# Designing a nanobody against a bacterial S9 peptidase

The target is a bacterial peptidase S9 prolyl oligopeptidase catalytic domain-containing protein.

Target sequence: MNLEIGFPGEAWMKGVTSAANKLIEMGVADPERLGVQGTSYGGYATNLLITQTNRFKAAINISGKVNMVSFYTDSPRLGVRNIHAPEKSQDRLGATLWQQPQKYIQHSAIMFADRIKTPLLLMCGEQDHNVPPRQLMEMYYALRRLGKEVEWVSYTNGGHGMPTTTVEEVKDYHKRIIDWYDSHLKGDLKKKAEEQKTETPAQ

Starting nanobody, numbered sequentially along its chain: EVQLVESGGGLVQAGGSLRLFCAASGFLLSDSLTAWLRQAPGKRREWVALILITGATLYADSVKDRFTISRDNAKNTVSLQMNSLKPEDTAIYFCARDQNDGEILWGQGTQVTVSS

Modelled complex:
């Protein structure tokens, strides 16, 4: 059986491509309105990217791993699948954790959490058997310890990539994403408009 | 003077390989996020590969497992090794740098043509 048919890798790669293209293509657009999000590998990529650039003013990691070290030996399904992605498939580290631990550290957003200035929304499903929800819990507590802006939402009926079977969770999921961008992108526009009003005195 | 200069483009047959180089002057590539992008005729510019300040690498789905981005800090260059090239890889390839939230610095591009 081809495990990649049931693995959401294809959806992850599309998410990463969209986020990366938006970074580069929107470099000539309004920098105060850039957001980035990704799901699964795209969530991992989003979280790692904001440790290296402040270009995005809001970010959302959906079901993306943040700690290759803890992920490598974690077994939410029996064994081998967790080591396959870091070594060979999506992450292409080309070595075991013990042969090249520095590569695992360099590809783990949590190791650079202190560099994050972008407000981050973490979203996961409690039924995620591909990327354990504890990956996002690690990032949440790291950012809380560092005094950074972070929120973490976990959906009882959510799976990998946040499909959910309840209408209320689907509505909450979409609302939280919209509200996150509204809070962090539109707020700067309101502030700029108010500053323009105060700089033009009544004459 | 701050600039990026690409080189290594050319004509190659399908299945072949090319290595592109991006040389930076006036700043350190180790202090910035560097990307390779490409633009095929009649298409939007698309991301190909990223190398982060930490050295971590990210790839577009269409080039994963065939292309490898790397950085040589001593030479202040970023390179793109392109293997198993296909006609759909034909494009102008650009390197770009993002150090801050300001304007992205672009090179002038180098043409890659993959014949069938």
């Amino acid at each position: 059986m081809n495990l990649e048919i049931g693995f959401p890798g294809e959806a992850w790669m599309k998410g990463v491509t969209s986020a990366a293209n938006k970074l580069i293509e929107m470099g000539v657009a309004d920098p105060e309105r850039l957001g980035v999000q990704g799901t699964s590998y795209g969530g991992y990529a989003t979280n790692l990217l904001i440790t290296q650039t402040n270009r995005f003013k809001a970010a959302i990691n959906i079901s993306g791993k943040v700690n290759m070290v803890s992920f490598y030996t974690d077994s939410p399904r029996l064994g081998v699948r967790n080591i396959h992605a870091p070594e060979k498939s999506q992450d292409r580290l080309g070595a075991t954790l013990w042969q090249q631990p520095q590569k695992y550290i360099q590809h783990s957003a949590i190791m650079f959490a202190d560099r994050i200035k972008t407000p981050l929304l973490l979203m996961c499903g409690e039924q995620d058997h591909n990327v354990p929800p504890r990956q996002l819990m690690e990032m949440y507590y790291a950012l809380r310890r560092l005094g950074k802006e972070v929120e973490w939402v976990s959906y009882t009926n959510g799976g990998h990539g946040m499909p959910t079977t309840t209408v209320e969770e689907v509505k909450d999921y979409h609302k939280r994403i919209i509200d996150w961008y509204d809070s962090h992108l539109k707020g700067d526009l309101k502030k700029k408009a108010e500053e323009q009003k105060t700089e033009t005195p009544a004459q | 003077e701050v600039q990026l200069v690409e080189s290594g483009g050319g004509l190659v047959q399908a299945g072949g390989s090319l290595r592109l180089f991006c040389a930076a002057s006036g700043f350190l590539l180790s202090d910035s996020l560097t990307a390779w992008l490409r633009q095929a005729p009649g298409k939007r510019r698309e991301w190909v590969a990223l190398i982060l300040i930490t050295g971590a690498t990210l790839y577009a789905d269409s080039v994963k497992d065939r292309f490898t981005i790397s950085r040589d800090n001593a030479k202040n260059t970023v390179s793109l090794q392109m293997n198993s090239l296909k006609p759909e890889d034909t494009a102008i390839y650009f390197c770009a740098r993002d150090q801050n939230d300001g304007e992205i610095l672009w090179g002038q591009g180098t043409q890659v043509t993959v014949s069938s």

All structures and binding outcomes here are computed predictions, not measurements.

## Trial 1: L to V at position 58

What does shortening this CDR2 side chain do? It is predicted to weaken binding greatly, so the starting design remains the incumbent. Binder L58 rests against A45 in a target helix, whereas the variant cannot be placed reliably. Valine may be too short to reach that surface.

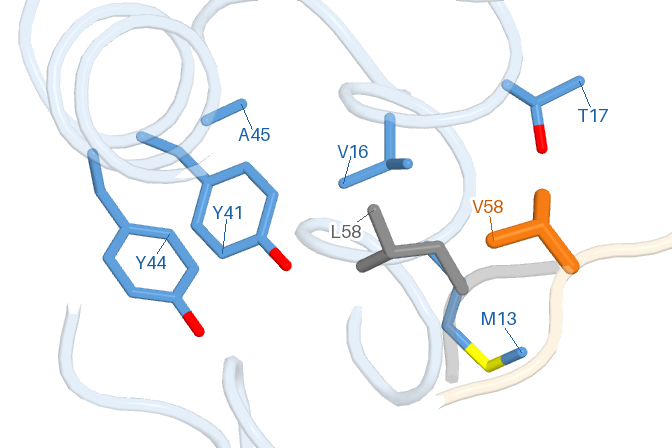
L to V at position 58 near target V16, Y41 and A45, with the old side chain gray, the new one orange and target residues blue. Dashes in these pictures mark polar contacts in a single prediction; only those that persist from model to model count as bonds in the text.

## Trial 2: L to E at position 50, I to V at position 53

How does CDR2 take an added charge and a shorter side chain? The variant is predicted to bind far worse and is dropped. Binder L50 has no stable contact, while I53 touches target Q52 and makes a backbone hydrogen bond to it. No dependable pose emerges, and neither change can be blamed alone.

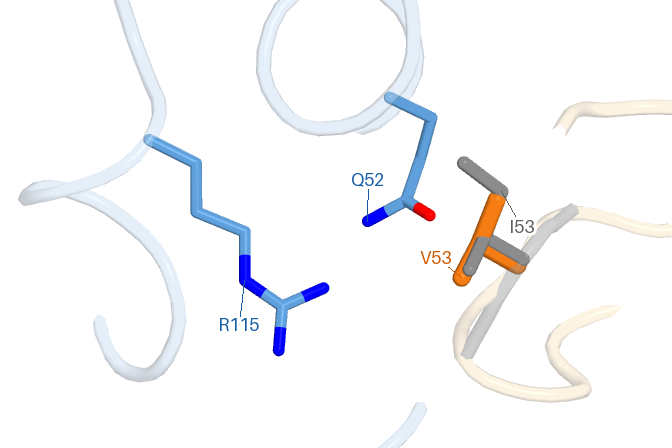
I to V at position 53, overlaid on the earlier pose, near target Q52 and R115.

## Trial 3: A to Y at position 56, D to E at position 98

What if side chains grow in both CDR2 and CDR3? The pair is predicted to weaken binding sharply and is discarded. Binder A56 lies against target H107, and D98 hydrogen-bonds to target T53 and pairs with target R55. Either larger residue might crowd its site, but there is no trustworthy pose to check.

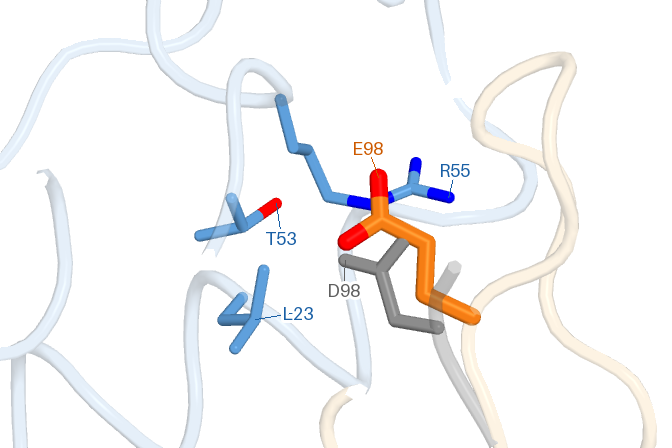
D to E at position 98, overlaid on the earlier pose, near target L23, T53 and R55.

## Trial 4: D to H at position 98

How does a ring compare with this CDR3 acid? Histidine is predicted to strengthen binding, giving a new incumbent. The salt bridge to target R55 goes, but H98 keeps a hydrogen bond to target T53 and packs against target L23 and R55. A polar ring may suit this site by doing both jobs. Binder N100 also gains contact with target N54.

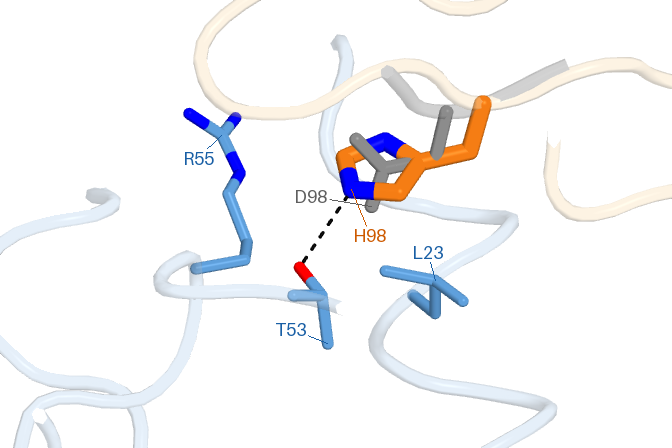
D to H at position 98 beside target L23, T53 and R55.

## Trial 5: G to I at position 102, I to P at position 104

What comes of two less flexible residues in CDR3? The design is predicted to bind better, and both changes join the incumbent. Position 102 has no steady contact before or after, while P104 keeps the contact with target I24 and adds target M26. Broader nonpolar packing or a stiffer loop could explain the gain, though neither change is tested alone.

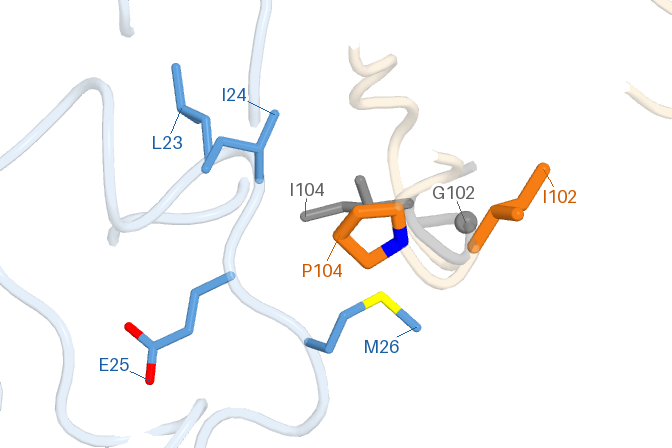
I to P at position 104 and G to I at position 102, with target I24, E25 and M26.

## Trial 6: L to F at position 58

What does an aromatic ring do at this CDR2 site? It is predicted to weaken binding greatly, so leucine stays. In the incumbent, L58 meets target V16, A45 and L49. Phenylalanine instead meets target W12, Y44, L48 and H107 in a shifted pose, and binder L37 and W47 lose contacts. The ring probably fits leucine's niche poorly.

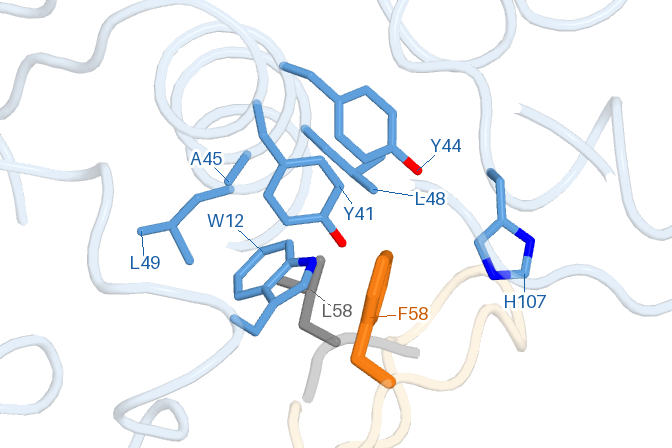
L to F at position 58 among target W12, Y44, L48 and H107.

## Trial 7: L to I at position 33, L to G at position 58

What happens when leucines in CDR1 and CDR2 are both replaced? The variant is predicted to bind far worse, and the incumbent stands. Binder L33 touches target Q52, but the variant finds no reliable placement. Glycine removes the side chain that meets target V16, A45 and L49, a plausible cause, although position 33 may contribute.

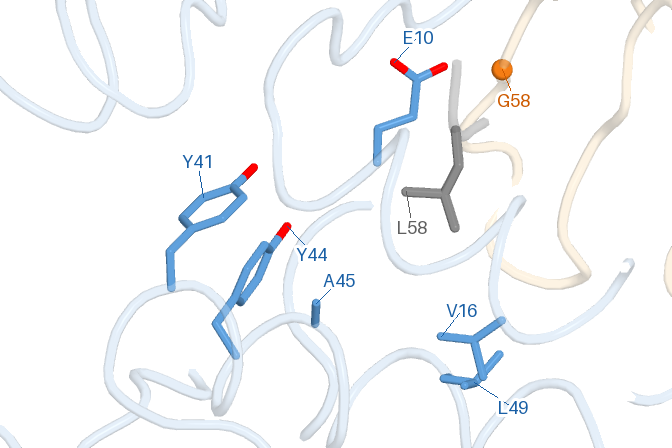
L to G at position 58 near target V16, A45 and L49.

## Trial 8: Y to V at position 59

How much does this CDR2 ring matter? The change is predicted to leave binding about level and is not kept. Binder Y59 leans on target R92, whereas valine only grazes target Y41. Binder K64 and F67 lose backbone hydrogen bonds to target R92, but binder D65 gains a salt bridge to it, perhaps compensating.

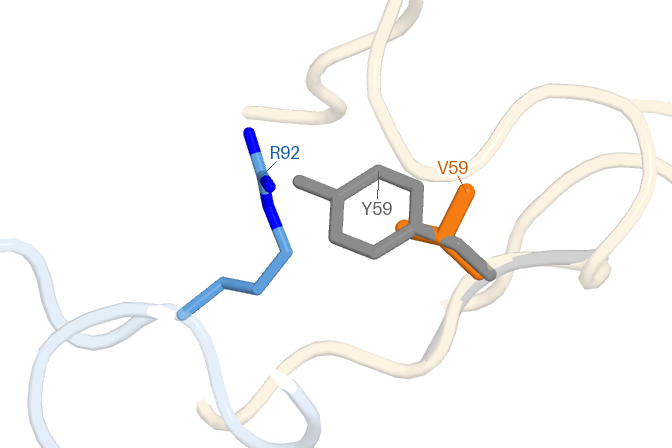
Y to V at position 59 beside target R92.

## Trial 9: Y to D at position 59, A to Y at position 96

How does an acid in CDR2 combine with a ring in CDR3? Together they are predicted to weaken binding, and neither is kept. Binder D59 gains a salt bridge to target R92 and a backbone hydrogen bond to target Y41. However, the pose moves, and binder positions 96 and 37 lose target I24. The lost packing may outweigh the new polar contacts.

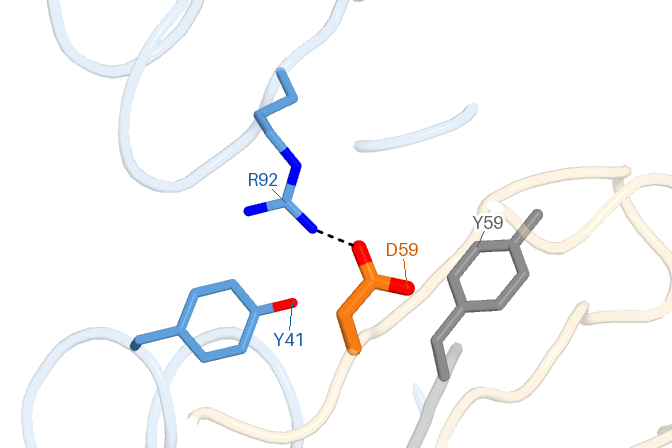
Y to D at position 59 with target Y41 and R92.

## Trial 10: R to K at position 97

What follows from exchanging basic residues in CDR3? The design is predicted to bind far worse, so arginine remains. R97 only brushes target I24, and lysine has no stable contact, which hardly explains so large an effect. The pose shifts and binder L37 and W47 lose packing, so arginine may help shape the loop.

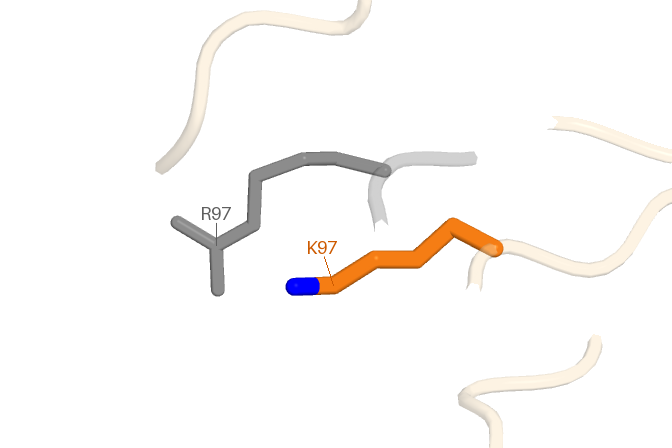
R to K at position 97, with no target residue near enough to draw.

## Trial 11: I to V at position 53, Y to K at position 59

How does CDR2 respond to a smaller branch and a positive charge? The pair is predicted to weaken binding and is set aside. V53 keeps the backbone hydrogen bond to target Q52 but loses the packing. K59 loses contact with target R92, possibly through charge repulsion. Their separate costs are unknown.

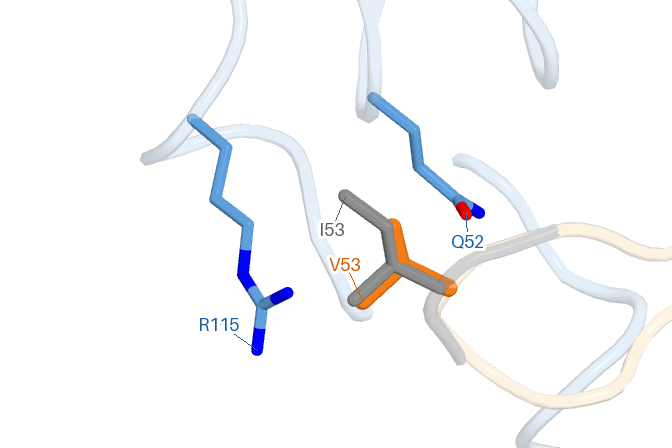
I to V at position 53 near target Q52 and R115.

## Trial 12: T to I at position 54, H to F at position 98

What if polar residues in CDR2 and CDR3 become nonpolar? The variant is predicted to bind worse, leaving the incumbent in place. I54 adds contacts with target Q106 as the pose shifts, but F98 loses histidine's hold on target L23, T53 and R55. Its ring cannot make histidine's hydrogen bonds, a likely cost that this trial does not isolate.

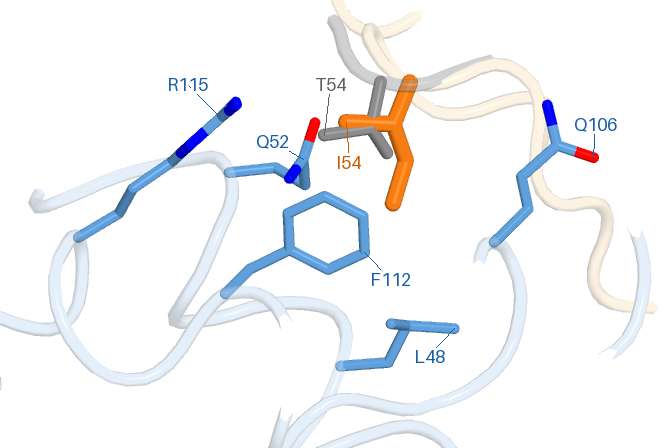
T to I at position 54 among target Q52, Q106 and F112.

## Trial 13: A to K at position 56

How does a long, charged side chain fare here in CDR2? It is predicted to weaken binding severely, so alanine stays. A56 sits against target H107, and the lysine variant yields no convincing pose. A tight space would explain both this result and the earlier one involving tyrosine.

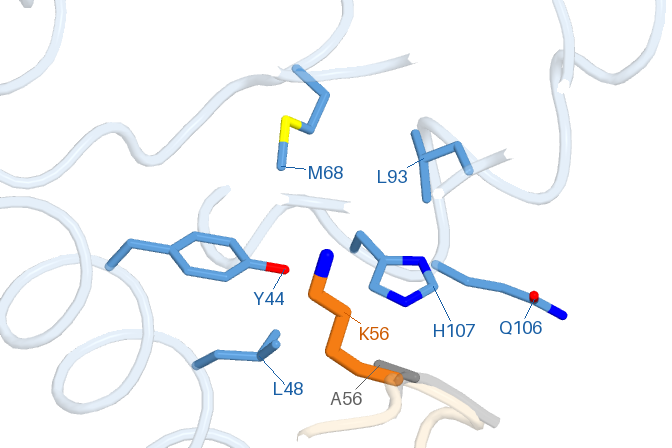
A to K at position 56, overlaid on the earlier pose, near target Y44, L48 and H107.

## Trial 14: A to S at position 96

What does a hydroxyl do at the base of CDR3? The design is predicted to bind worse and is dropped. Alanine touches target I24, while serine makes no lasting contact, and binder L33, W47 and L58 also lose packing. The nonpolar target residue seems to prefer a small nonpolar partner.

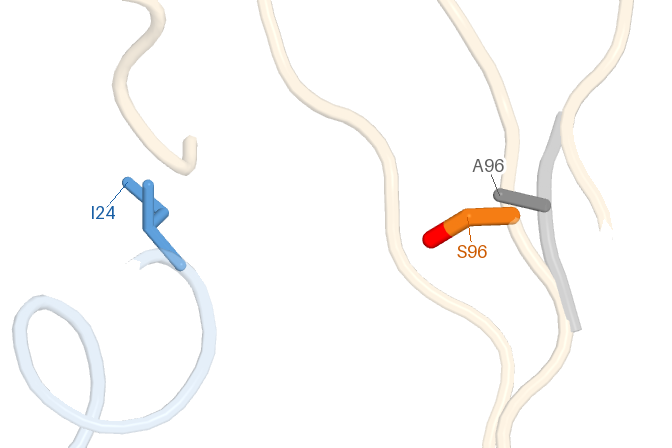
A to S at position 96 beside target I24.

## Trial 15: L to Y at position 52

What about a polar aromatic residue in CDR2? It is predicted to weaken binding greatly, and the incumbent holds. L52 lies against target L48 and Q52. Tyrosine adds target L49 and a hydrogen bond to the target A45 backbone, but the pose shifts and binder T54 and L58 lose contacts. Its bulk appears to displace its neighbours.

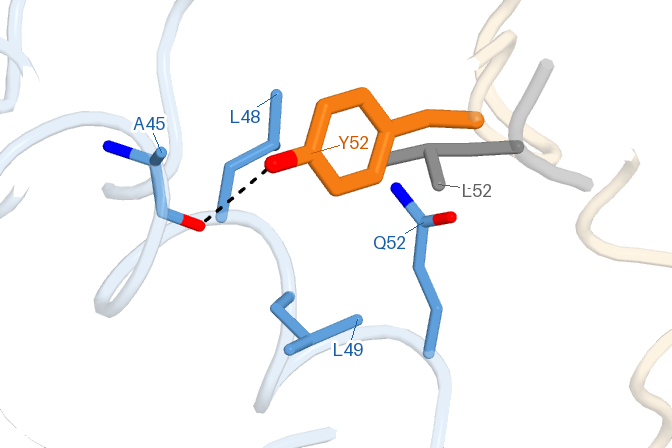
L to Y at position 52 among target A45, L48, L49 and Q52.

## Trial 16: T to V at position 54

What happens when a methyl replaces this CDR2 hydroxyl? The design is predicted to bind better and becomes the incumbent. Valine gives up a side-chain hydrogen bond to target Q52, but keeps the backbone one and the packing against target Q52 and F112. It also adds a backbone hydrogen bond to target Q106. A nonpolar group of threonine's size may better suit the neighbouring aromatic ring.

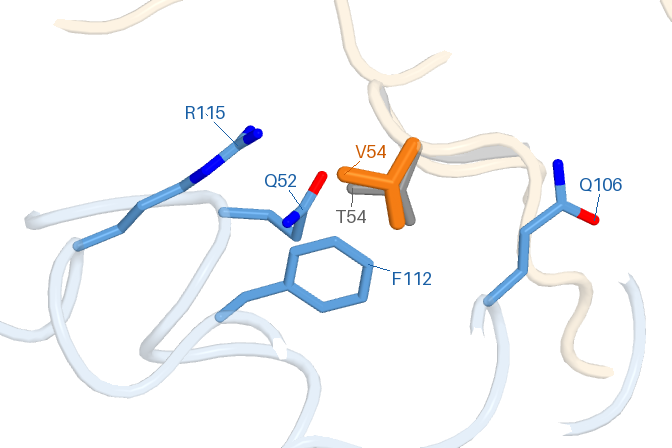
T to V at position 54 among target Q52, Q106 and F112.

## Trial 17: A to G at position 35

What does removing this CDR1 methyl do? It is predicted to weaken binding, so alanine is retained. Its faint contact with target I24 disappears, and binder W106 loses target M26. The methyl may support the surrounding packing, or glycine may loosen the backbone.

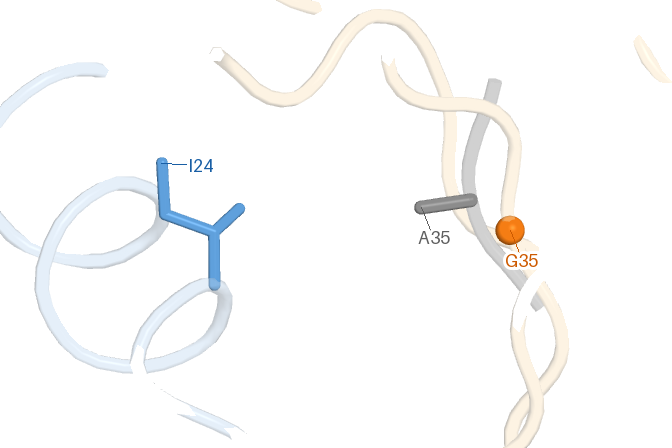
A to G at position 35 near target I24.

## Trial 18: L to F at position 52

How does a ring without a hydroxyl fare at this CDR2 site? The variant is predicted to bind worse and is not kept. Phenylalanine retains target L48 and Q52 and reaches target L49, but binder L58 loses that same residue. As with tyrosine, the added contact seems to come at a neighbour's expense.

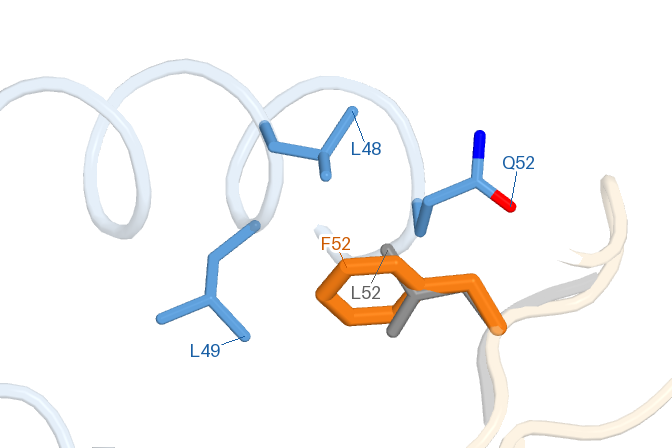
L to F at position 52 with target L48, L49 and Q52.

## The final design and what this target wants

The best design comes from trial 16 and is predicted to bind far better than the start. It carries T to V at position 54, D to H at position 98, G to I at position 102 and I to P at position 104.

Final sequence: EVQLVESGGGLVQAGGSLRLFCAASGFLLSDSLTAWLRQAPGKRREWVALILIVGATLYADSVKDRFTISRDNAKNTVSLQMNSLKPEDTAIYFCARHQNDIEPLWGQGTQVTVSS

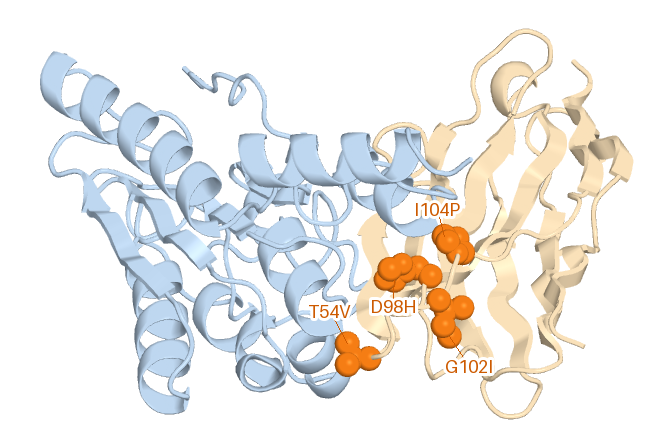
The final complex, with the target pale blue, the binder pale orange and side chains that differ from the start as orange spheres.

In CDR2, the predictions favor closely sized nonpolar side chains against the target's helices: leucine at 52 and 58, valine at 54 and alanine at 56. Backbone hydrogen bonds to target Q52, Q106 and H107 accompany this packing. Binder position 59 tolerates valine.

In CDR3, they favor histidine at 98, which both packs and hydrogen-bonds, and the pair I102 and P104. Binder L37, A96, P104 and W106 gather around target I24, while framework W47 covers target V16, T17 and A20.

The predictions disfavor rings at 52, resizing 58, a long side chain at 56, serine at 96, glycine at 35 and lysine at 97. Above all, they favor preserving the pose, since variants that gain contacts while shifting it are consistently predicted to bind worse.